The target is a YbjN domain-containing protein from Pseudomonadota.

Target sequence: MAIDLAEVSEFNDNALQVVERVVTAAKLQFEWFSSDDIAAEYKGRWGSYQLWFAVRKDVQVMHVSCGLDLHVSEAKFGDLYPLLAKINERLWLGHFDVWHEEGQPNWRHAVVFREGPVPNDQQISEIVGAAIDDCERYFPAFREVLQCGTDPDIALAAAITDTIGEA

Starting nanobody, numbered sequentially along the chain: QVQLVESGGGLVQPGGSLRLSCAASGFTLSDYVASWVRQAPGEGFEWVSSIFSDGTTYDGDSAKGRFTTSRDDAKNTLYLQMSNLQPEDTGVYYCATADEYTGRFARDSWGQGTQVTVSS

All structures and effects on binding described here are computed, and none has been tested by experiment.

Is it true that S53P/R104G in the binder would impair recognition of the target? No, recognition is predicted to improve, and this variant becomes the incumbent, the design on which the next step builds.

In the binder's CDR3, R104 lies against target E126, G129 and A130 and forms salt bridges with E126 and D133. Glycine gives these up and only grazes target A130 and D134, while binder E100 gains contact with target R90. Position 53, in CDR2, has no lasting target contact as either serine or proline. Removing the long arginine may let CDR3 settle better, or proline may stiffen CDR2, but neither substitution can be credited alone.

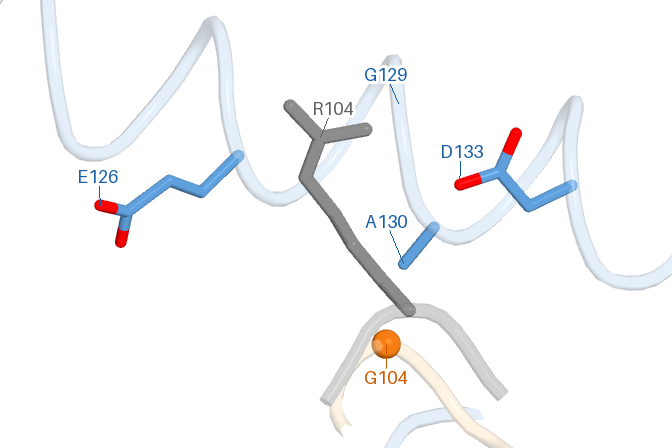
R104G beside target E126, G129, A130 and D133, with the old side chain in gray, the new one in orange and target residues in blue. Only one of the repeated predictions is pictured each time, with dashes for its possible hydrogen bonds; the text goes by what most predictions agree on, which may be fewer bonds.

Does the Y58D variant lose or gain affinity relative to the incumbent? It loses a great deal of predicted affinity, and the incumbent stays.

Binder Y58, in CDR2, rests on a helical stretch of the target at D153, I154 and A157. With aspartate there, the binder cannot be placed reliably, so its new contacts are unknown. Losing the broad ring probably removes useful packing, and a negative charge near target D153 may add repulsion.

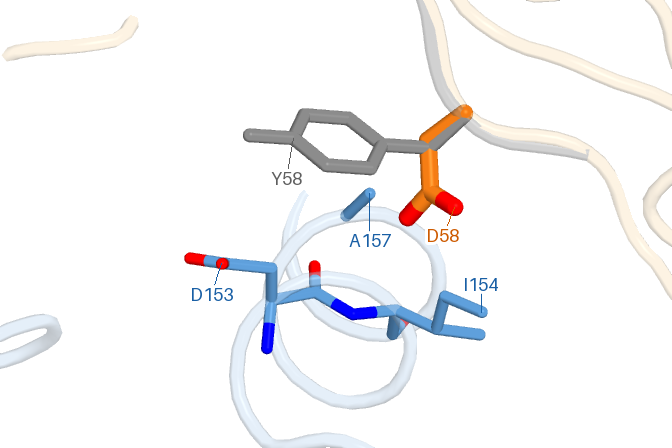
Y58D overlaid on the earlier design's pose, with target D153, I154 and A157.

What effect does Y58L have on affinity for the target? Computed affinity decreases sharply, so the substitution is dropped.

No dependable binding arrangement emerges to replace the tyrosine's contacts with target D153, I154 and A157. Leucine is uncharged, so repulsion cannot explain both results at this position. Hydrophobicity alone seems insufficient, and the reach and flat face of the ring may be what matters.

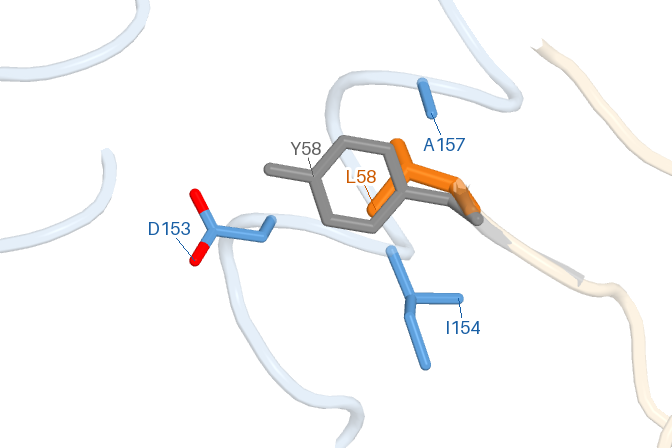
Y58L superimposed on the earlier design's pose, beside target D153, I154 and A157.

If the binder carried G103P, would its binding get stronger? Yes, it is predicted to get stronger, and G103P joins the incumbent.

Binder G103, in CDR3, only brushes target R90, L91, W92, L93 and D134, whereas proline sits against D133 and R137. Elsewhere, binder F45 reaches target I164, binder F52 reaches target L156, and the backbone of binder D99 hydrogen-bonds to target R137. Binder D108 also loses its close approach to the like-charged target D162. Proline restricts the backbone and adds a small nonpolar ring, which may hold the loop in a shape that suits the wider interface.

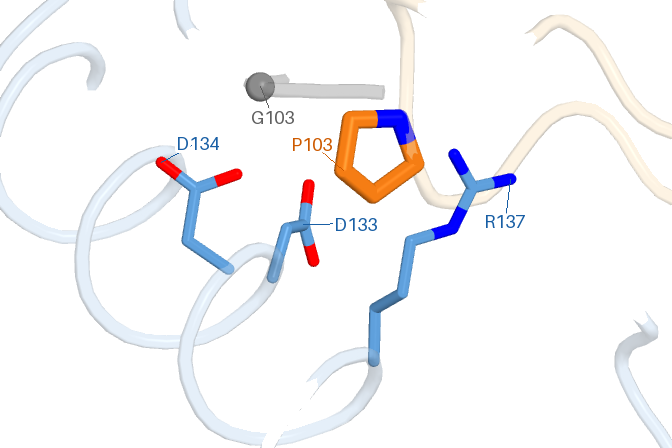
G103P with target D133, D134 and R137, the old binder laid onto the new pose.

Can you tell whether S50T damages the interface? Yes, modelled binding suffers badly, and serine is kept.

Binder S50, in CDR2, hydrogen-bonds to target T161. Threonine instead presses against target A157 and bonds to its backbone, and the binder shifts. Binder D108 gains a salt bridge with target R137, but binder W47, F52 and Y58 lose contact with target T161, L156 and I154, respectively. The added methyl group seems enough to unseat a closely fitted surface.

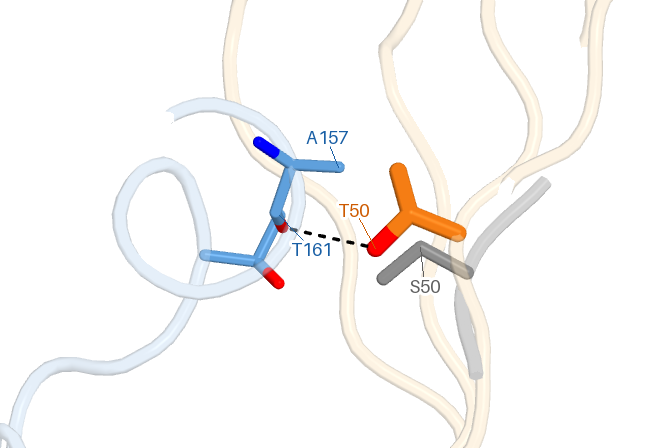
S50T beside target A157 and T161.

A98V would impair recognition of the target: true or false? True, predicted recognition is impaired, and the incumbent keeps alanine.

Both residues touch target I160 from the base of CDR3. With valine, the backbone of binder Y101 gains a hydrogen bond to target W92, but binder V33, F45 and F52 part from target I160, I164 and L156, respectively. The branched side chain probably keeps its own contact at the expense of other packing.

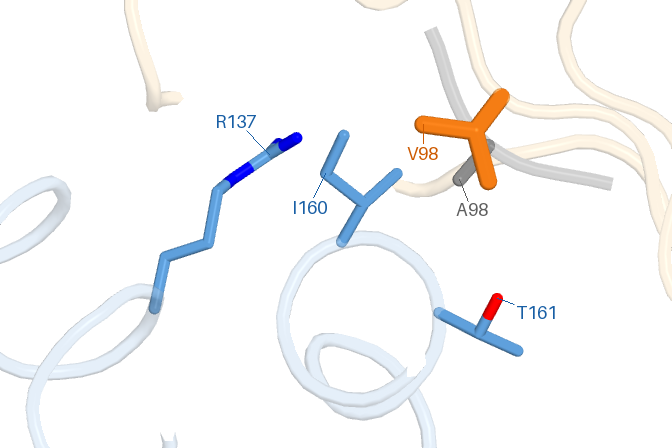
A98V with target R137, I160 and T161.

Could you say whether the S50L variant gains or loses affinity against the incumbent? It is predicted to lose heavily and is set aside.

Leucine's side chain cannot supply the hydrogen bond that serine makes to target T161, and the variant finds no convincing position on the target. Together with the threonine result, this suggests that there is little spare room at binder position 50.

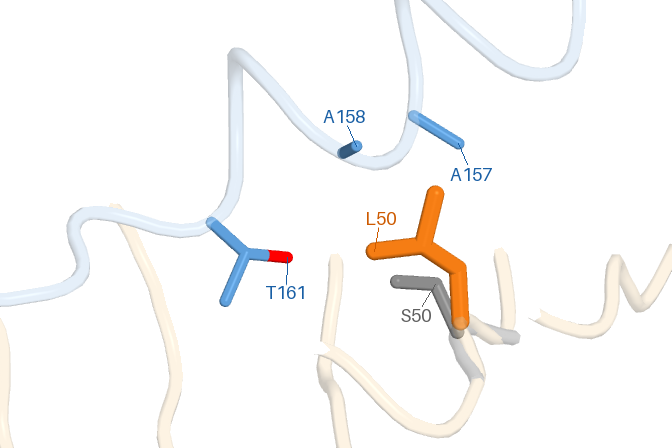
S50L overlaid on the earlier design's pose, with target A157, A158 and T161.

How does F52L/Y58L affect the binder's affinity? Expected affinity falls steeply, and neither substitution is carried forward.

In the incumbent, binder F52 covers target L156, A157 and I160, while binder Y58 covers D153, I154 and A157 along the same helix. With both rings replaced, the complex is too uncertain to read contacts from. Y58L already causes a large predicted loss alone, so this step cannot show whether leucine is tolerated at position 52.

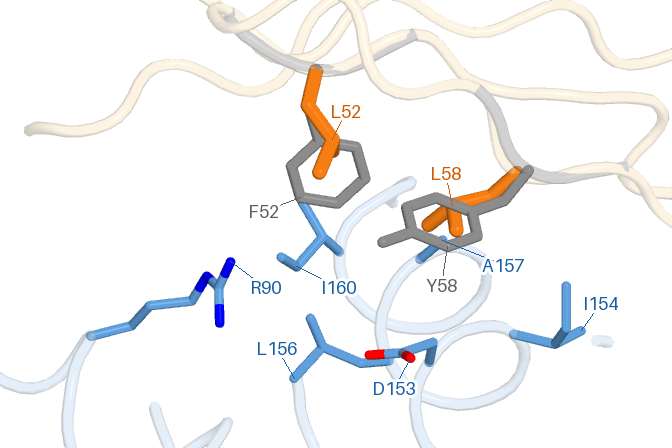
F52L/Y58L on the earlier design's pose, with target R90, D153, I154, L156, A157 and I160.

Would a binder carrying F52E/P103W hold the target more strongly? No, binding is predicted to weaken greatly, and the incumbent stands.

Glutamate puts a charge where binder F52 meets the nonpolar target L156, A157 and I160. Tryptophan replaces the compact proline next to target D133 and R137, adding bulk and freeing the backbone. Either could be costly, but the variant yields no trustworthy placement and the two effects cannot be separated.

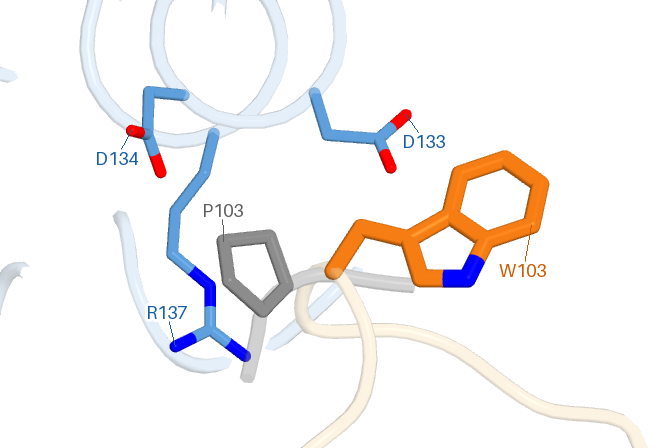
P103W superimposed on the earlier design's pose, beside target D133, D134 and R137.

Does S50K/Y101S damage the interface between binder and target? Yes, computed binding suffers severely, so the pair is discarded.

Lysine brings a long, charged chain to the site where serine bonds to target T161. In CDR3, Y101S removes a ring that lies against target R90 and W92. How this variant would dock is unresolved. Earlier results at position 50 suggest that lysine could account for the loss, which leaves the importance of Y101 open.

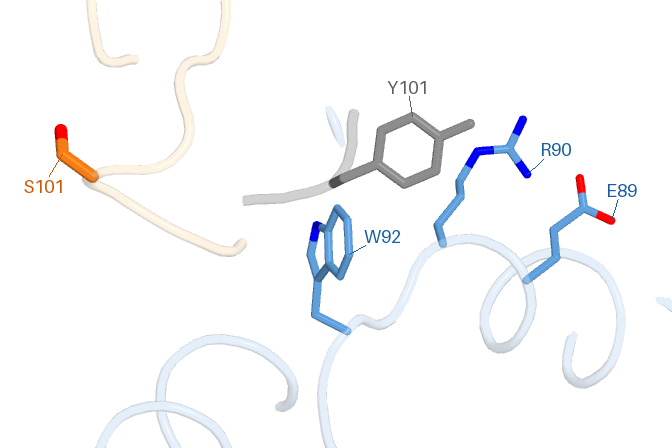
Y101S on the earlier design's pose, with target E89, R90 and W92.

Is it fair to say that F52Q/Y58N would impair recognition? Yes, recognition is predicted to be greatly impaired, and both aromatic residues stay.

The binder's rings span the target helix from D153 to I160, and their amide replacements give no well-defined complex. Glutamine and asparagine can form hydrogen bonds, but they are probably poor partners for target I154, L156, A157 and I160. The share due to each substitution is unknown.

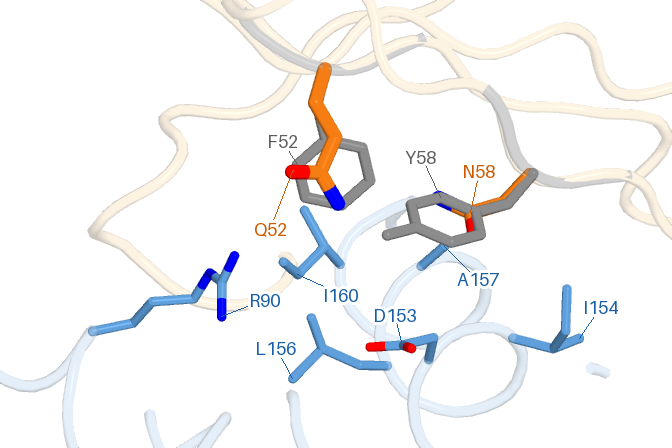
F52Q/Y58N overlaid on the earlier design's pose, with target R90, D153, I154, L156, A157 and I160.

Relative to the incumbent, is affinity gained or lost with S50E? Much of the modelled affinity is lost, and S50 remains.

Glutamate can accept a hydrogen bond, but it is much longer than the serine that reaches target T161, and burying its charge would be costly. There is no reliable structure to inspect. The common thread among threonine, leucine, lysine and glutamate is that all are larger than serine, which points to a size limit.

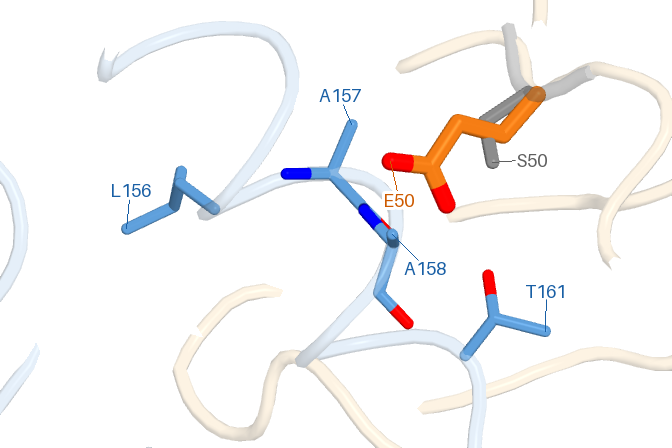
S50E on the earlier design's pose, beside target L156, A157, A158 and T161.

What happens to affinity when Y58L is made in the present incumbent? Predicted affinity decreases greatly, and tyrosine is retained.

The binder now carries P103, which it lacked when this substitution was first tried. Even so, taking the ring away from target D153, I154 and A157 again leaves its placement uncertain. The change in CDR3 apparently cannot compensate for this loss in CDR2.

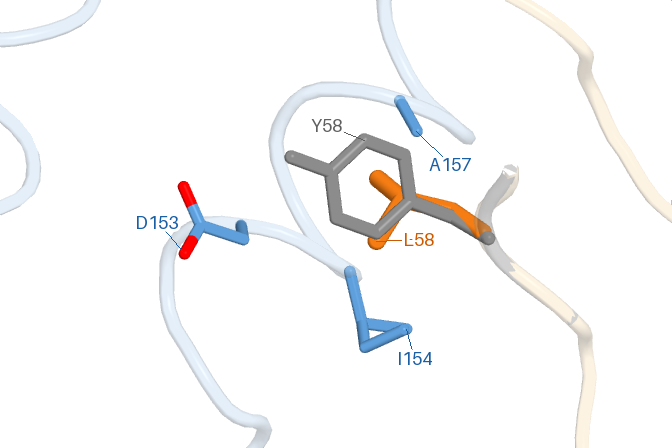
Y58L laid over the earlier design's pose, with target D153, I154 and A157.

If the binder carried Y58K/A106Y, would it bind more tightly? No, it is expected to bind far more weakly, and the incumbent is unchanged.

Lysine could in principle pair with target D153, but it lacks the flat surface that tyrosine offers I154 and A157. Binder A106, in CDR3, has no persistent target contact, and no credible arrangement emerges to show what tyrosine does there. The result fits the other losses at position 58, though A106Y may contribute.

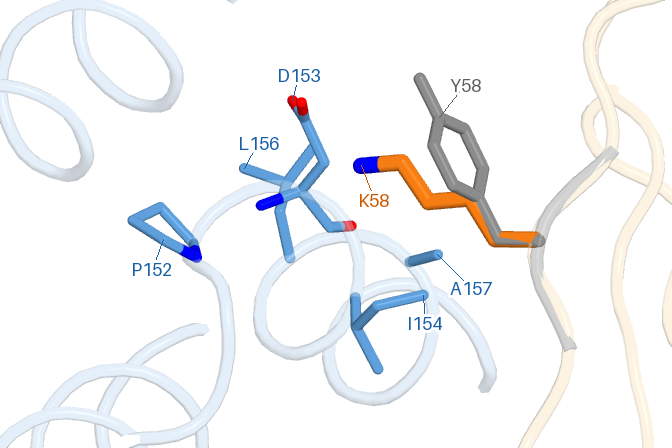
Y58K on the earlier design's pose, with target P152, D153, I154, L156 and A157.

Can you tell whether D99Q harms the interface? No harm is predicted overall: modelled binding benefits, and D99Q enters the incumbent.

Either residue at this CDR3 position makes a backbone hydrogen bond to target R137, so the contact changes lie elsewhere. Binder T102 gains backbone-to-backbone hydrogen bonds with target R90 and W92, and binder F45 moves from target I164 to T163. Binder E100 loses a backbone bond to target R137, and binder Y101 loses contact with target W92. Removing the charge may let the loop align its backbone better with the target's.

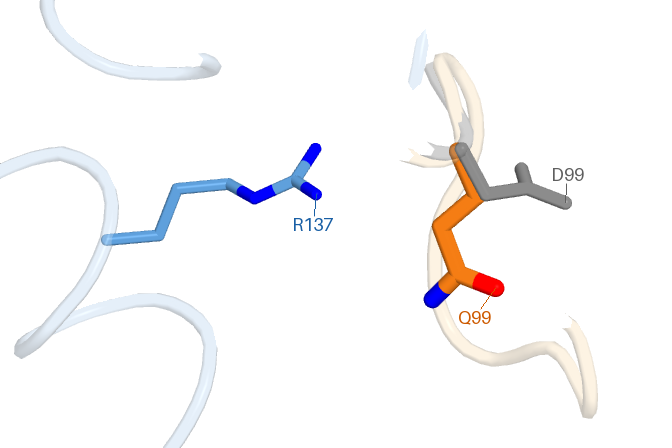
D99Q beside target R137.

V33W would impair recognition of the target: is that true? It is, by a large predicted margin, so valine stays.

Binder V33, in CDR1, touches target I160, as do binder F52 and A98. Tryptophan leaves the binding geometry unsettled. Its large double ring probably cannot fit among the side chains already gathered around that isoleucine.

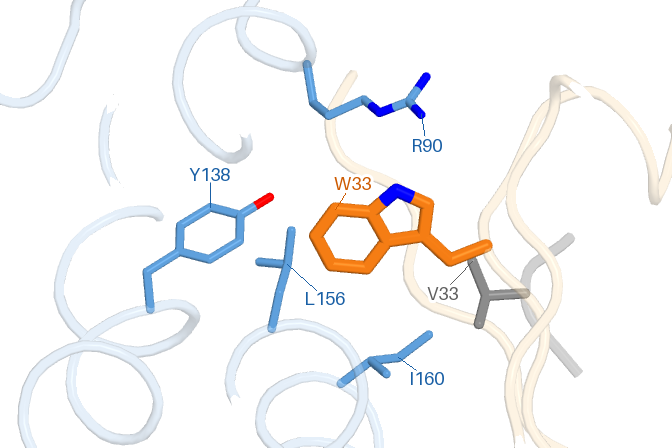
V33W overlaid on the earlier design's pose, with target R90, Y138, L156 and I160.

Does the Q99R variant gain or lose affinity compared with the incumbent? It loses predicted affinity, and glutamine is kept.

The backbone hydrogen bond to target R137 persists, so the contacts do not explain the loss. Since glutamine fares better than both aspartate and arginine, a neutral side chain may best suit a target surface that carries both charges.

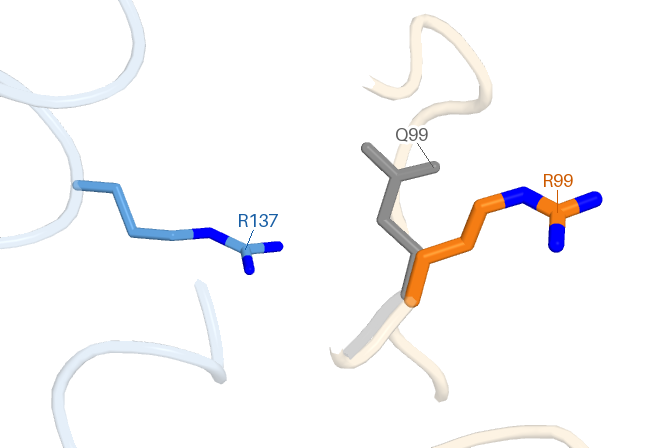
Q99R beside target R137.

The best design overall carries S53P/D99Q/G103P/R104G. It is predicted to bind far better than the starting nanobody, and its interface is modelled with confidence.

Final sequence: QVQLVESGGGLVQPGGSLRLSCAASGFTLSDYVASWVRQAPGEGFEWVSSIFPDGTTYDGDSAKGRFTTSRDDAKNTLYLQMSNLQPEDTGVYYCATAQEYTPGFARDSWGQGTQVTVSS

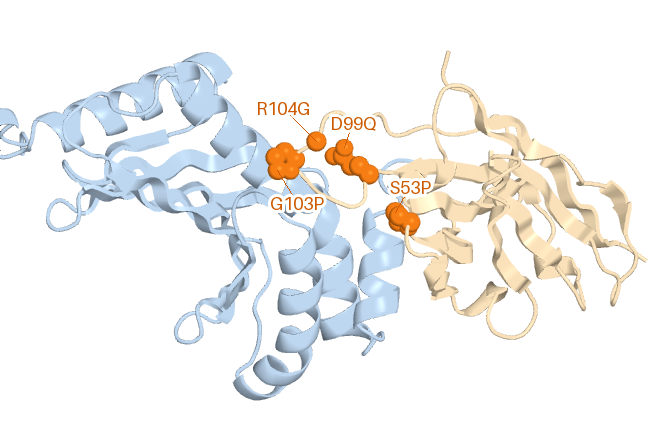
The whole final complex, with the target in pale blue, the binder in pale orange and the side chains that differ from the start as orange spheres.

Against this target, the predictions favor aromatic cover for the stretch from D153 to T161, supplied by binder W47, F52 and Y58. The evidence is clearest for Y58, since F52 is changed only in pairs and W47 is untested. Nearby, they favor compact binder residues: V33 and A98 against target I160, and serine at 50, which joins S35 in hydrogen-bonding to target T161. Binder V37 and F45 extend this surface to target T163.

In CDR3, the favored design has neutral glutamine at 99, proline at 103 and glycine at 104, the last introduced only alongside P53. Binder E100 forms a salt bridge with target R90, and binder Y101 leans on the same arginine. Binder T102 pairs its backbone with target R90 and W92 and hydrogen-bonds to D134, while binder P103 ends up against target W92 and L93.

The predictions argue against added bulk at binder positions 33, 50 and 98, against a charge at 99, and against trading the CDR2 rings for aliphatic, polar or charged side chains.